The target is the competence type IV pilus minor pilin ComGD from Enterococcus.

Target sequence: VLAFSAWKNELAVYQFFSQFEKRIYSTQKIAIVNQIQTGFYWNSEENQIIFHVPNPDKINWEVLDIPDEFTLKRHASITFAAGTGNESSLKAYQFYWEEKGQTITYQFQMGSGRYTKRIE

Starting antibody Fv, with heavy (HC) and light (LC) chains each numbered sequentially: VH: QVHLVQSGSELKKPGASVKVSCKASGYTNTRRLYKWVRQAPGQGLEWMGWIRRSTRQPAYAQGFTGRFVFSLDTSVDTAFLEISSLKTEDTGIYYCATLFKYRKSWSPGTNRIKEVWGRGTLVTVSS VL: QSVLTQPPSASGTPGQSVNISCSGSSSNPWLVFFYWYQQLPGTAPKLLIYRDDVRASGVPDRFSGSKSDTSASLAISGLRSEDEADYYCATWDVGENVSLFGGGTKLTVL

Structure prediction before any mutation:
Amino acid sequence: VLAFSAWKNELAVYQFFSQFEKRIYSTQKIAIVNQIQTGFYWNSEENQIIFHVPNPDKINWEVLDIPDEFTLKRHASITFAAGTGNESSLKAYQFYWEEKGQTITYQFQMGSGRYTKRIE
Amino acid sequence: QVHLVQSGSELKKPGASVKVSCKASGYTNTRRLYKWVRQAPGQGLEWMGWIRRSTRQPAYAQGFTGRFVFSLDTSVDTAFLEISSLKTEDTGIYYCATLFKYRKSWSPGTNRIKEVWGRGTLVTVSS
Amino acid sequence: QSVLTQPPSASGTPGQSVNISCSGSSSNPWLVFFYWYQQLPGTAPKLLIYRDDVRASGVPDRFSGSKSDTSASLAISGLRSEDEADYYCATWDVGENVSLFGGGTKLTVL
Repeated sequence: VLAFSAWKNELAVYQFFSQFEKRIYSTQKIAIVNQIQTGFYWNSEENQIIFHVPNPDKINWEVLDIPDEFTLKRHASITFAAGTGNESSLKAYQFYWEEKGQTITYQFQMGSGRYTKRIE
Repeated sequence: QVHLVQSGSELKKPGASVKVSCKASGYTNTRRLYKWVRQAPGQGLEWMGWIRRSTRQPAYAQGFTGRFVFSLDTSVDTAFLEISSLKTEDTGIYYCATLFKYRKSWSPGTNRIKEVWGRGTLVTVSS
Repeated sequence: QSVLTQPPSASGTPGQSVNISCSGSSSNPWLVFFYWYQQLPGTAPKLLIYRDDVRASGVPDRFSGSKSDTSASLAISGLRSEDEADYYCATWDVGENVSLFGGGTKLTVL
């Protein structure tokens, strides 16, 4: 029973990171393909990541809730330039997973819009 | 269930200080964000700012960056609002509120929210 | 500073429908999500609608919200005398990463 409940919580956390990475990629791709600025931001009010993804479907904002298992240690407004998809500054998102003692850092690289992921 | 219990009414003279408490009870949530809202007599609601339990870093709305201080005592799950150098225009009801998320499924992006408000603390500043 | 504009009052008769508007500046595209609060006389505000159109737990389905660009609307169908209250919209501003309230609308049920 305890192992089953813990397994469900871990699965939700891993799915969060899978979705976060997937949406970063698609958000950047939209900036390149559609020639429009996109980005993602932390909504402090509801503690969620919101993605600005303007497109023909008129979906302006997509929501990804941050699991309660994480403390957001670092956050930033990440923008992807129209056409290039480049991010112009060194910014990071850093999640602390207290139950595992792990820190997950997404470090964005200047001028590319790519990131490195580090788990410590 | 989560409940917010605020301290009782305060009557103060201009120049004094006041510290309003907001004690959380029920489920423990280490990511809890406490929001403060002021309502002057006969007026609307005014966002003052917030403080996040996990970082203890406050954010203040414009106009509340001076005499207003948010703090936390996590050992007793209590948020505080301290107002120094009280003015008569500080008279009003001060609410604390917190947002609680429920996971509807283990899939991301499906959380419901519930927002819990304290009953308010009346602060009266008169000479 | 961003401003949310609400009519100062609204009225209706029992059984009717009423809409309460909430307008943000047309020049501010960064008003992301709208929230609606009910404040009954002498009580704390209660969240009715979040993320533009999602009803909070326990809120009857006769309350509904909608958003168009930087404006929002709260619809109340089947008005009841207990709906007489002050109603506030609020929004989250991406640019400033803060919330702000509208001025409030006093609803009278005649």

All structures and outcomes here come from computation, not from measurement.

The first variant pairs HC L33E with LC S99F, a change predicted to hurt binding. LC Ser99 in CDR-L3 hydrogen-bonds to target Glu45, whereas Phe99 can only rest against it. HC position 33 grazes target Ser44 before and after, but HC Trp50 and Arg52 lose contacts with that serine. The lost hydrogen bonds and a new carboxylate near an acidic loop may both contribute. The starting Fv remains the working design.

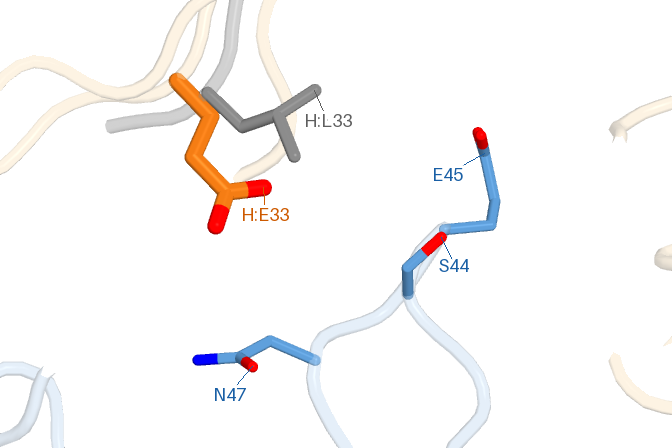
HC L33E near target Ser44, Glu45 and Asn47, with the old binder laid onto the new pose (old side chain gray, new orange, target residues blue). Only one of the repeated predictions is pictured each time, with dashes for its possible hydrogen bonds; the text goes by what most predictions agree on, which may be fewer bonds.

HC W50E with LC Y35L appears in the model to impair binding severely. HC Trp50 in CDR-H2 lies against target Trp42 and Ser44, and LC Tyr35 in CDR-L1 hydrogen-bonds to target Glu46. The variant cannot be placed reliably, so its contacts are unknown. Removing both aromatics while adding an acid is a plausible cause.

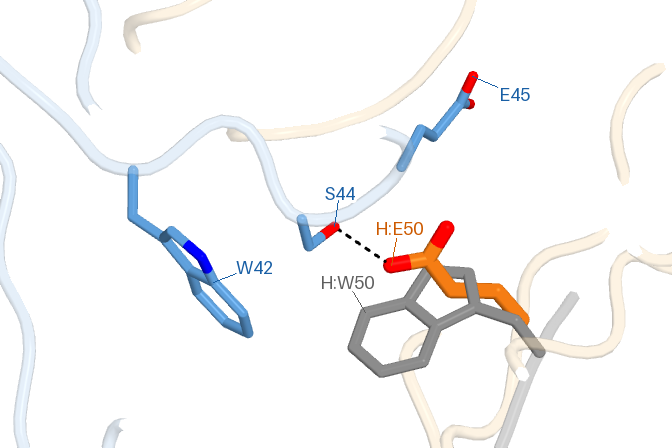
HC W50E with target Trp42, Ser44 and Glu45.

HC S54D with LC W30G counts as a predicted winner for binding. HC position 54 in CDR-H2 sits against target Thr71 as either residue. LC Gly30 in CDR-L1 gives up the tryptophan's contact with target Trp61, while HC Trp47 gains one with target Glu45. These contacts do not readily explain the gain. Both mutations enter the working design.

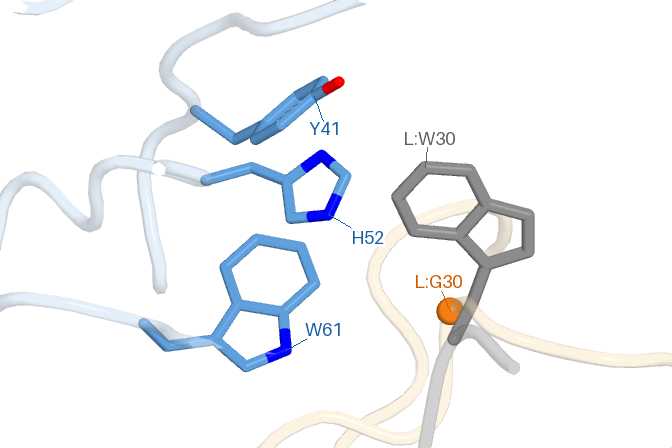
LC W30G with target Tyr41, His52 and Trp61.

With HC I113V and LC V32K, the binder is predicted to grip the target far worse. HC Ile113 in CDR-H3 only brushes target Glu46, but LC Val32 in CDR-L1 sits on target Ile50 and Trp61. Lysine probably suits that hydrophobic patch poorly, although there is no dependable model of the complex to confirm it.

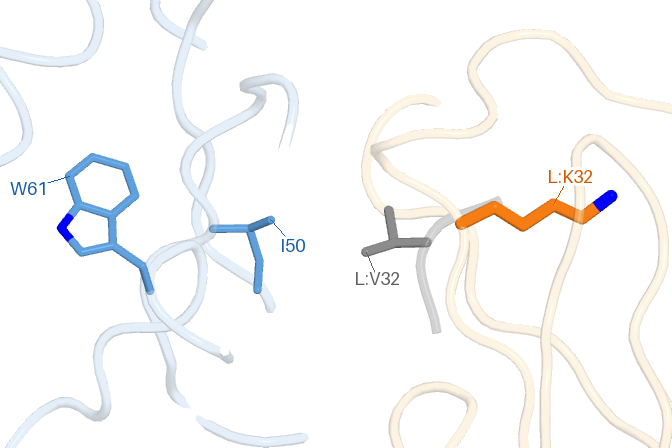
LC V32K with target Ile50 and Trp61.

The combination of HC W50H, HC T110N and LC V32W is expected to hurt binding. HC His50 skims target Ser44 and Glu45 without the tryptophan's packing on target Trp42, and HC Asn110 loses a marginal contact with target Asp65. LC Trp32 leaves target Ile50 and hardly reaches Trp61, suggesting it fits less well than valine. The salt bridge from LC Arg51 to target Asp65 also goes.

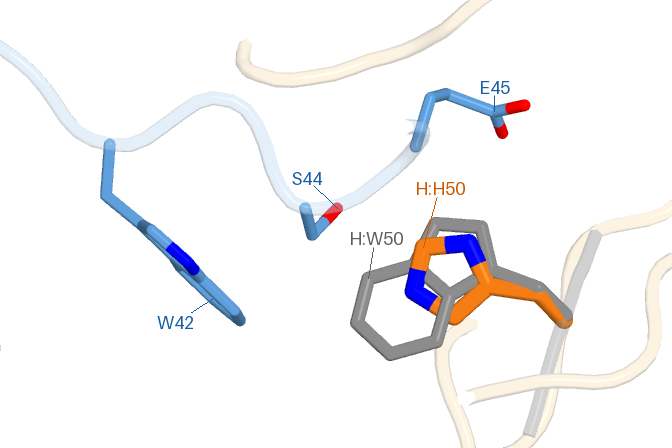
HC W50H with target Trp42, Ser44 and Glu45.

HC K101R, HC T110P and LC V32G together appear to impair predicted binding greatly. HC Lys101 in CDR-H3 hydrogen-bonds to the backbone of target Glu46, Asn47 and Ile66 and forms a salt bridge with Asp65. No trustworthy pose emerges for the variant. Arginine may not fit the lysine's site, proline may distort CDR-H3, and glycine has no side chain to cover target Ile50 and Trp61, but these effects cannot be separated.

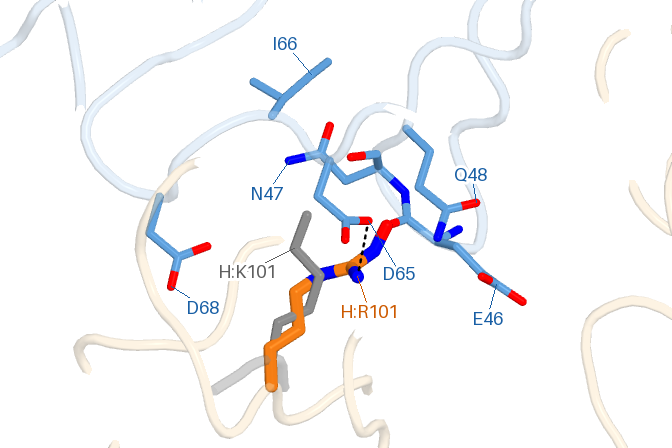
HC K101R with target Glu46, Asn47, Gln48, Asp65, Ile66 and Asp68.

HC D54Y with HC K101Q is a predicted loser for binding. HC Tyr54 keeps the contact with target Thr71 and adds packing and a hydrogen bond to target Glu98. Of the lysine's network, HC Gln101 retains only the bond to the target Glu46 backbone. Losing the rest, including the salt bridge, probably outweighs what tyrosine adds.

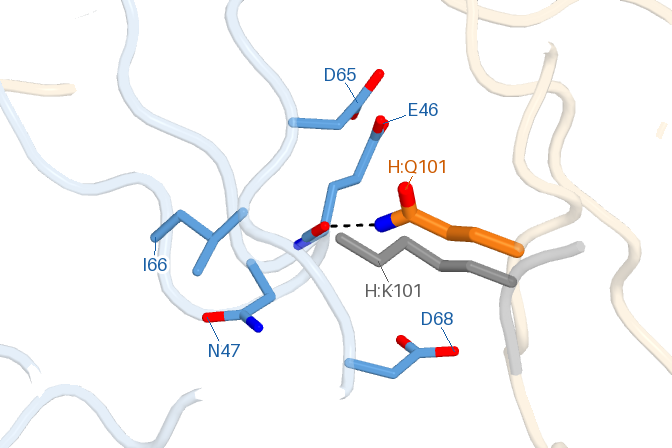
HC K101Q with target Glu46, Asn47, Asp65, Ile66 and Asp68.

With HC P58T and HC N111S, the modelled binder grips the target better. HC Asn111 in CDR-H3 merely leans on target Asp65, whereas Ser111 hydrogen-bonds to it through both backbone and side chain. HC position 58 in CDR-H2 has no stable target contact either way. The new bonds offer an explanation, though an indirect effect of HC Thr58 remains possible. Both mutations are carried forward.

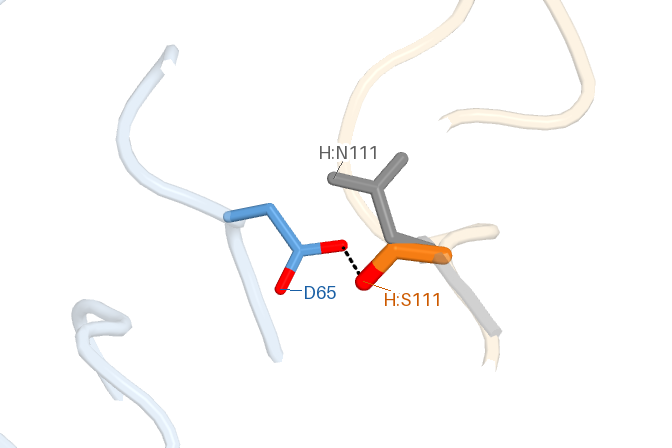
HC N111S with target Asp65.

The HC L33K and HC W50G change is computed to be neutral for binding. HC Gly50 loses the packing against target Trp42 and Ser44 and a hydrogen bond to the serine. In CDR-H1, HC Lys33 turns leucine's glancing contacts into a hydrogen bond to target Ser44 and a salt bridge with Glu45, which may offset that loss. The working design is unchanged.

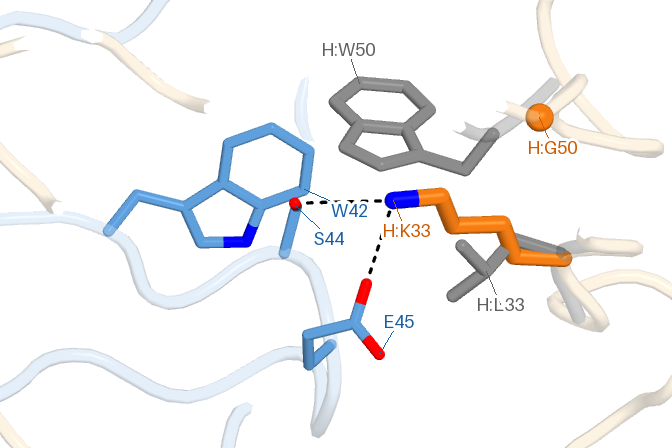
HC L33K and HC W50G with target Trp42, Ser44 and Glu45.

HC R103M with LC Y35D appears to impair modelled binding. HC Met103 in CDR-H3 sheds only faint contacts with target Asn9, Ala12 and Pro67. LC Asp35 replaces the tyrosine's packing and hydrogen bond to target Glu46 with a nearby negative charge, making repulsion a likely contributor. HC Trp50 also slips off target Trp42.

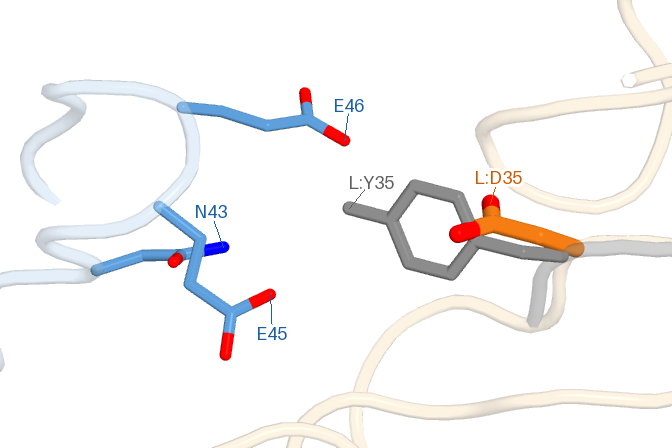
LC Y35D with target Asn43, Glu45 and Glu46.

HC R31N with HC G109P comes out as a loser for predicted binding. HC Arg31 in CDR-H1 has no persistent contact in the working design, while Asn31 hydrogen-bonds to the backbone of target Asp68 and Phe70. HC Pro109 in CDR-H3, like glycine, only grazes target Leu64 and Asp65. These local contacts do not explain the decline. It may reflect losses elsewhere, as HC Trp50 leaves target Trp42 and HC Ile113 leaves target Glu46.

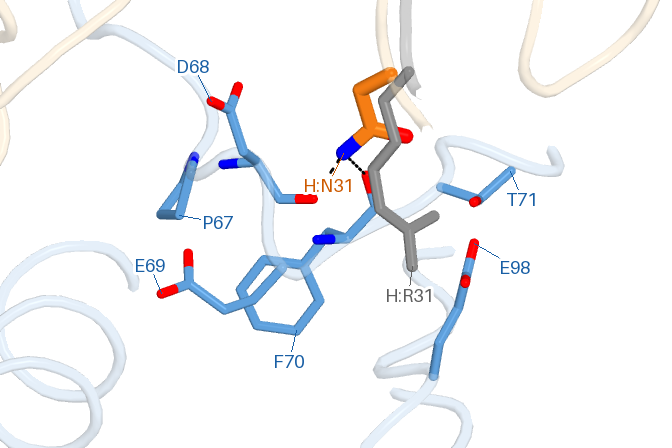
HC R31N with target Pro67, Asp68, Glu69, Phe70, Thr71 and Glu98.

With HC R31K, L33G and K101P, the binder is expected to grip the target worse. Neither HC Lys31 nor Gly33 holds a target contact, though their predecessors contribute little directly. HC Pro101 still rests on target Glu46 but lacks the lysine's hydrogen bonds to the target backbone and its salt bridge with target Asp65. HC Ser111 also loses its backbone bond to that aspartate. New contacts from HC Arg32 and Phe100 apparently do not compensate.

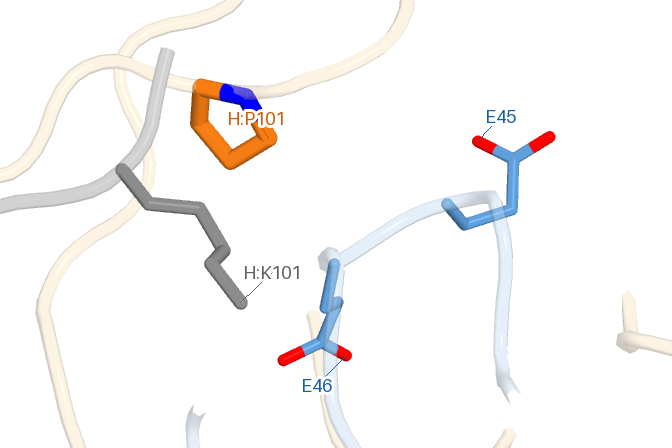
HC K101P with target Glu45 and Glu46, the old binder laid onto the new pose.

The HC R52Q, W106D and G109W change is predicted to help binding. Where glycine hardly meets the target, HC Trp109 packs against target Gln15, Gln19 and Leu64, and its backbone hydrogen-bonds to that of Asp65. Neighbouring HC Thr110 settles onto target Val63. In exchange, HC Asp106 gives up packing on target Lys8, Asn9 and Ala12, and HC Gln52 only brushes target Trp42, where arginine packs. The new tryptophan plausibly outweighs these losses, though it is not tested alone. All three mutations join the working design.

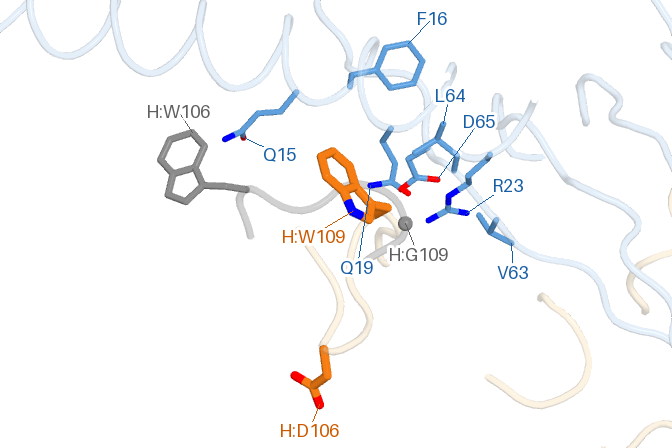
HC G109W and HC W106D with target Gln15, Gln19, Val63, Leu64 and Asp65.

HC E115Q with LC F33M appears to impair computed binding. HC Gln115 in CDR-H3 removes a negative charge close to target Glu45, which should be favorable. However, LC Met33 in CDR-L1 keeps target Ile50 and Trp61 but loses the phenylalanine's contact with Val63, and LC Pro29 and Val32 lose their packing on the same patch. The aromatic ring may help seat this whole loop. Neither mutation is kept.

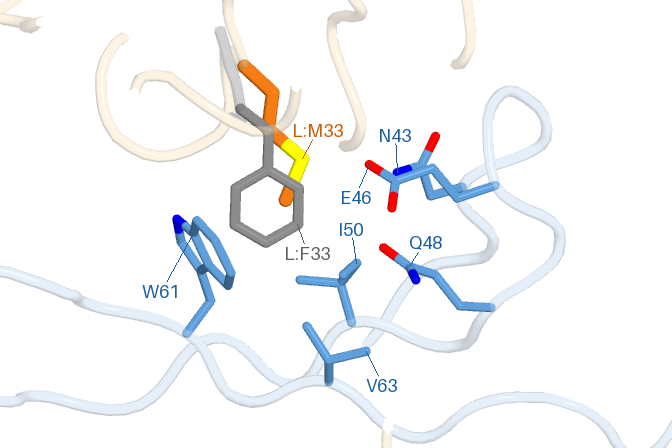
LC F33M with target Asn43, Glu46, Gln48, Ile50, Trp61 and Val63.

The best design overall carries HC R52Q, S54D, P58T, W106D, G109W and N111S, plus LC W30G. It is predicted to bind far better than the starting Fv, and its interface is modelled with confidence.

Final sequence: VH: QVHLVQSGSELKKPGASVKVSCKASGYTNTRRLYKWVRQAPGQGLEWMGWIQRDTRQTAYAQGFTGRFVFSLDTSVDTAFLEISSLKTEDTGIYYCATLFKYRKSDSPWTSRIKEVWGRGTLVTVSS VL: QSVLTQPPSASGTPGQSVNISCSGSSSNPGLVFFYWYQQLPGTAPKLLIYRDDVRASGVPDRFSGSKSDTSASLAISGLRSEDEADYYCATWDVGENVSLFGGGTKLTVL

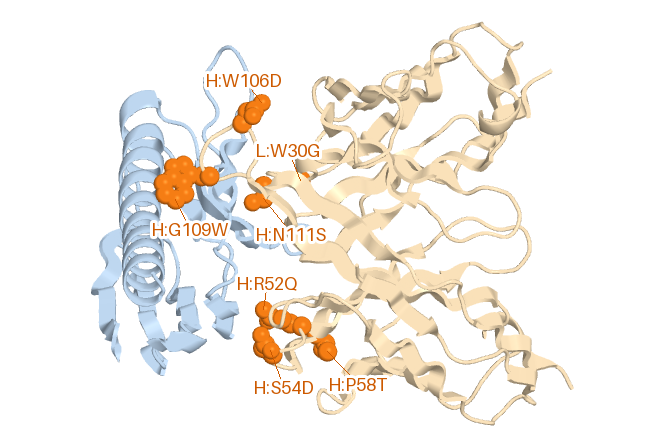
The final complex, with the target pale blue, the binder pale orange and side chains that differ from the start as orange spheres.

The predictions favor a binder that meets target Glu45, Glu46 and Asp65 with positive charges and hydrogen-bond donors. HC Lys35, HC Lys101 and LC Arg51 supply the salt bridges, while LC Tyr35, LC Ser99 and HC Ser111 supply hydroxyls. The hydrophobic patch of target Ile50, Trp61 and Val63 suits a compact LC Val32 beside an aromatic LC Phe33. Large aromatics are also favored at HC 109, against target Gln15, Gln19 and Leu64, and at HC 50 and LC 92, around target Trp42. Glycine at HC 50 is nevertheless tolerated alongside HC Lys33.

The predictions disfavor new acids near target Glu45 and Glu46 (HC 33, HC 50, LC 35), replacing HC Lys101 even with arginine, and putting lysine, tryptophan or glycine at LC 32. Every variant combines mutations, so these preferences for individual positions remain inferences.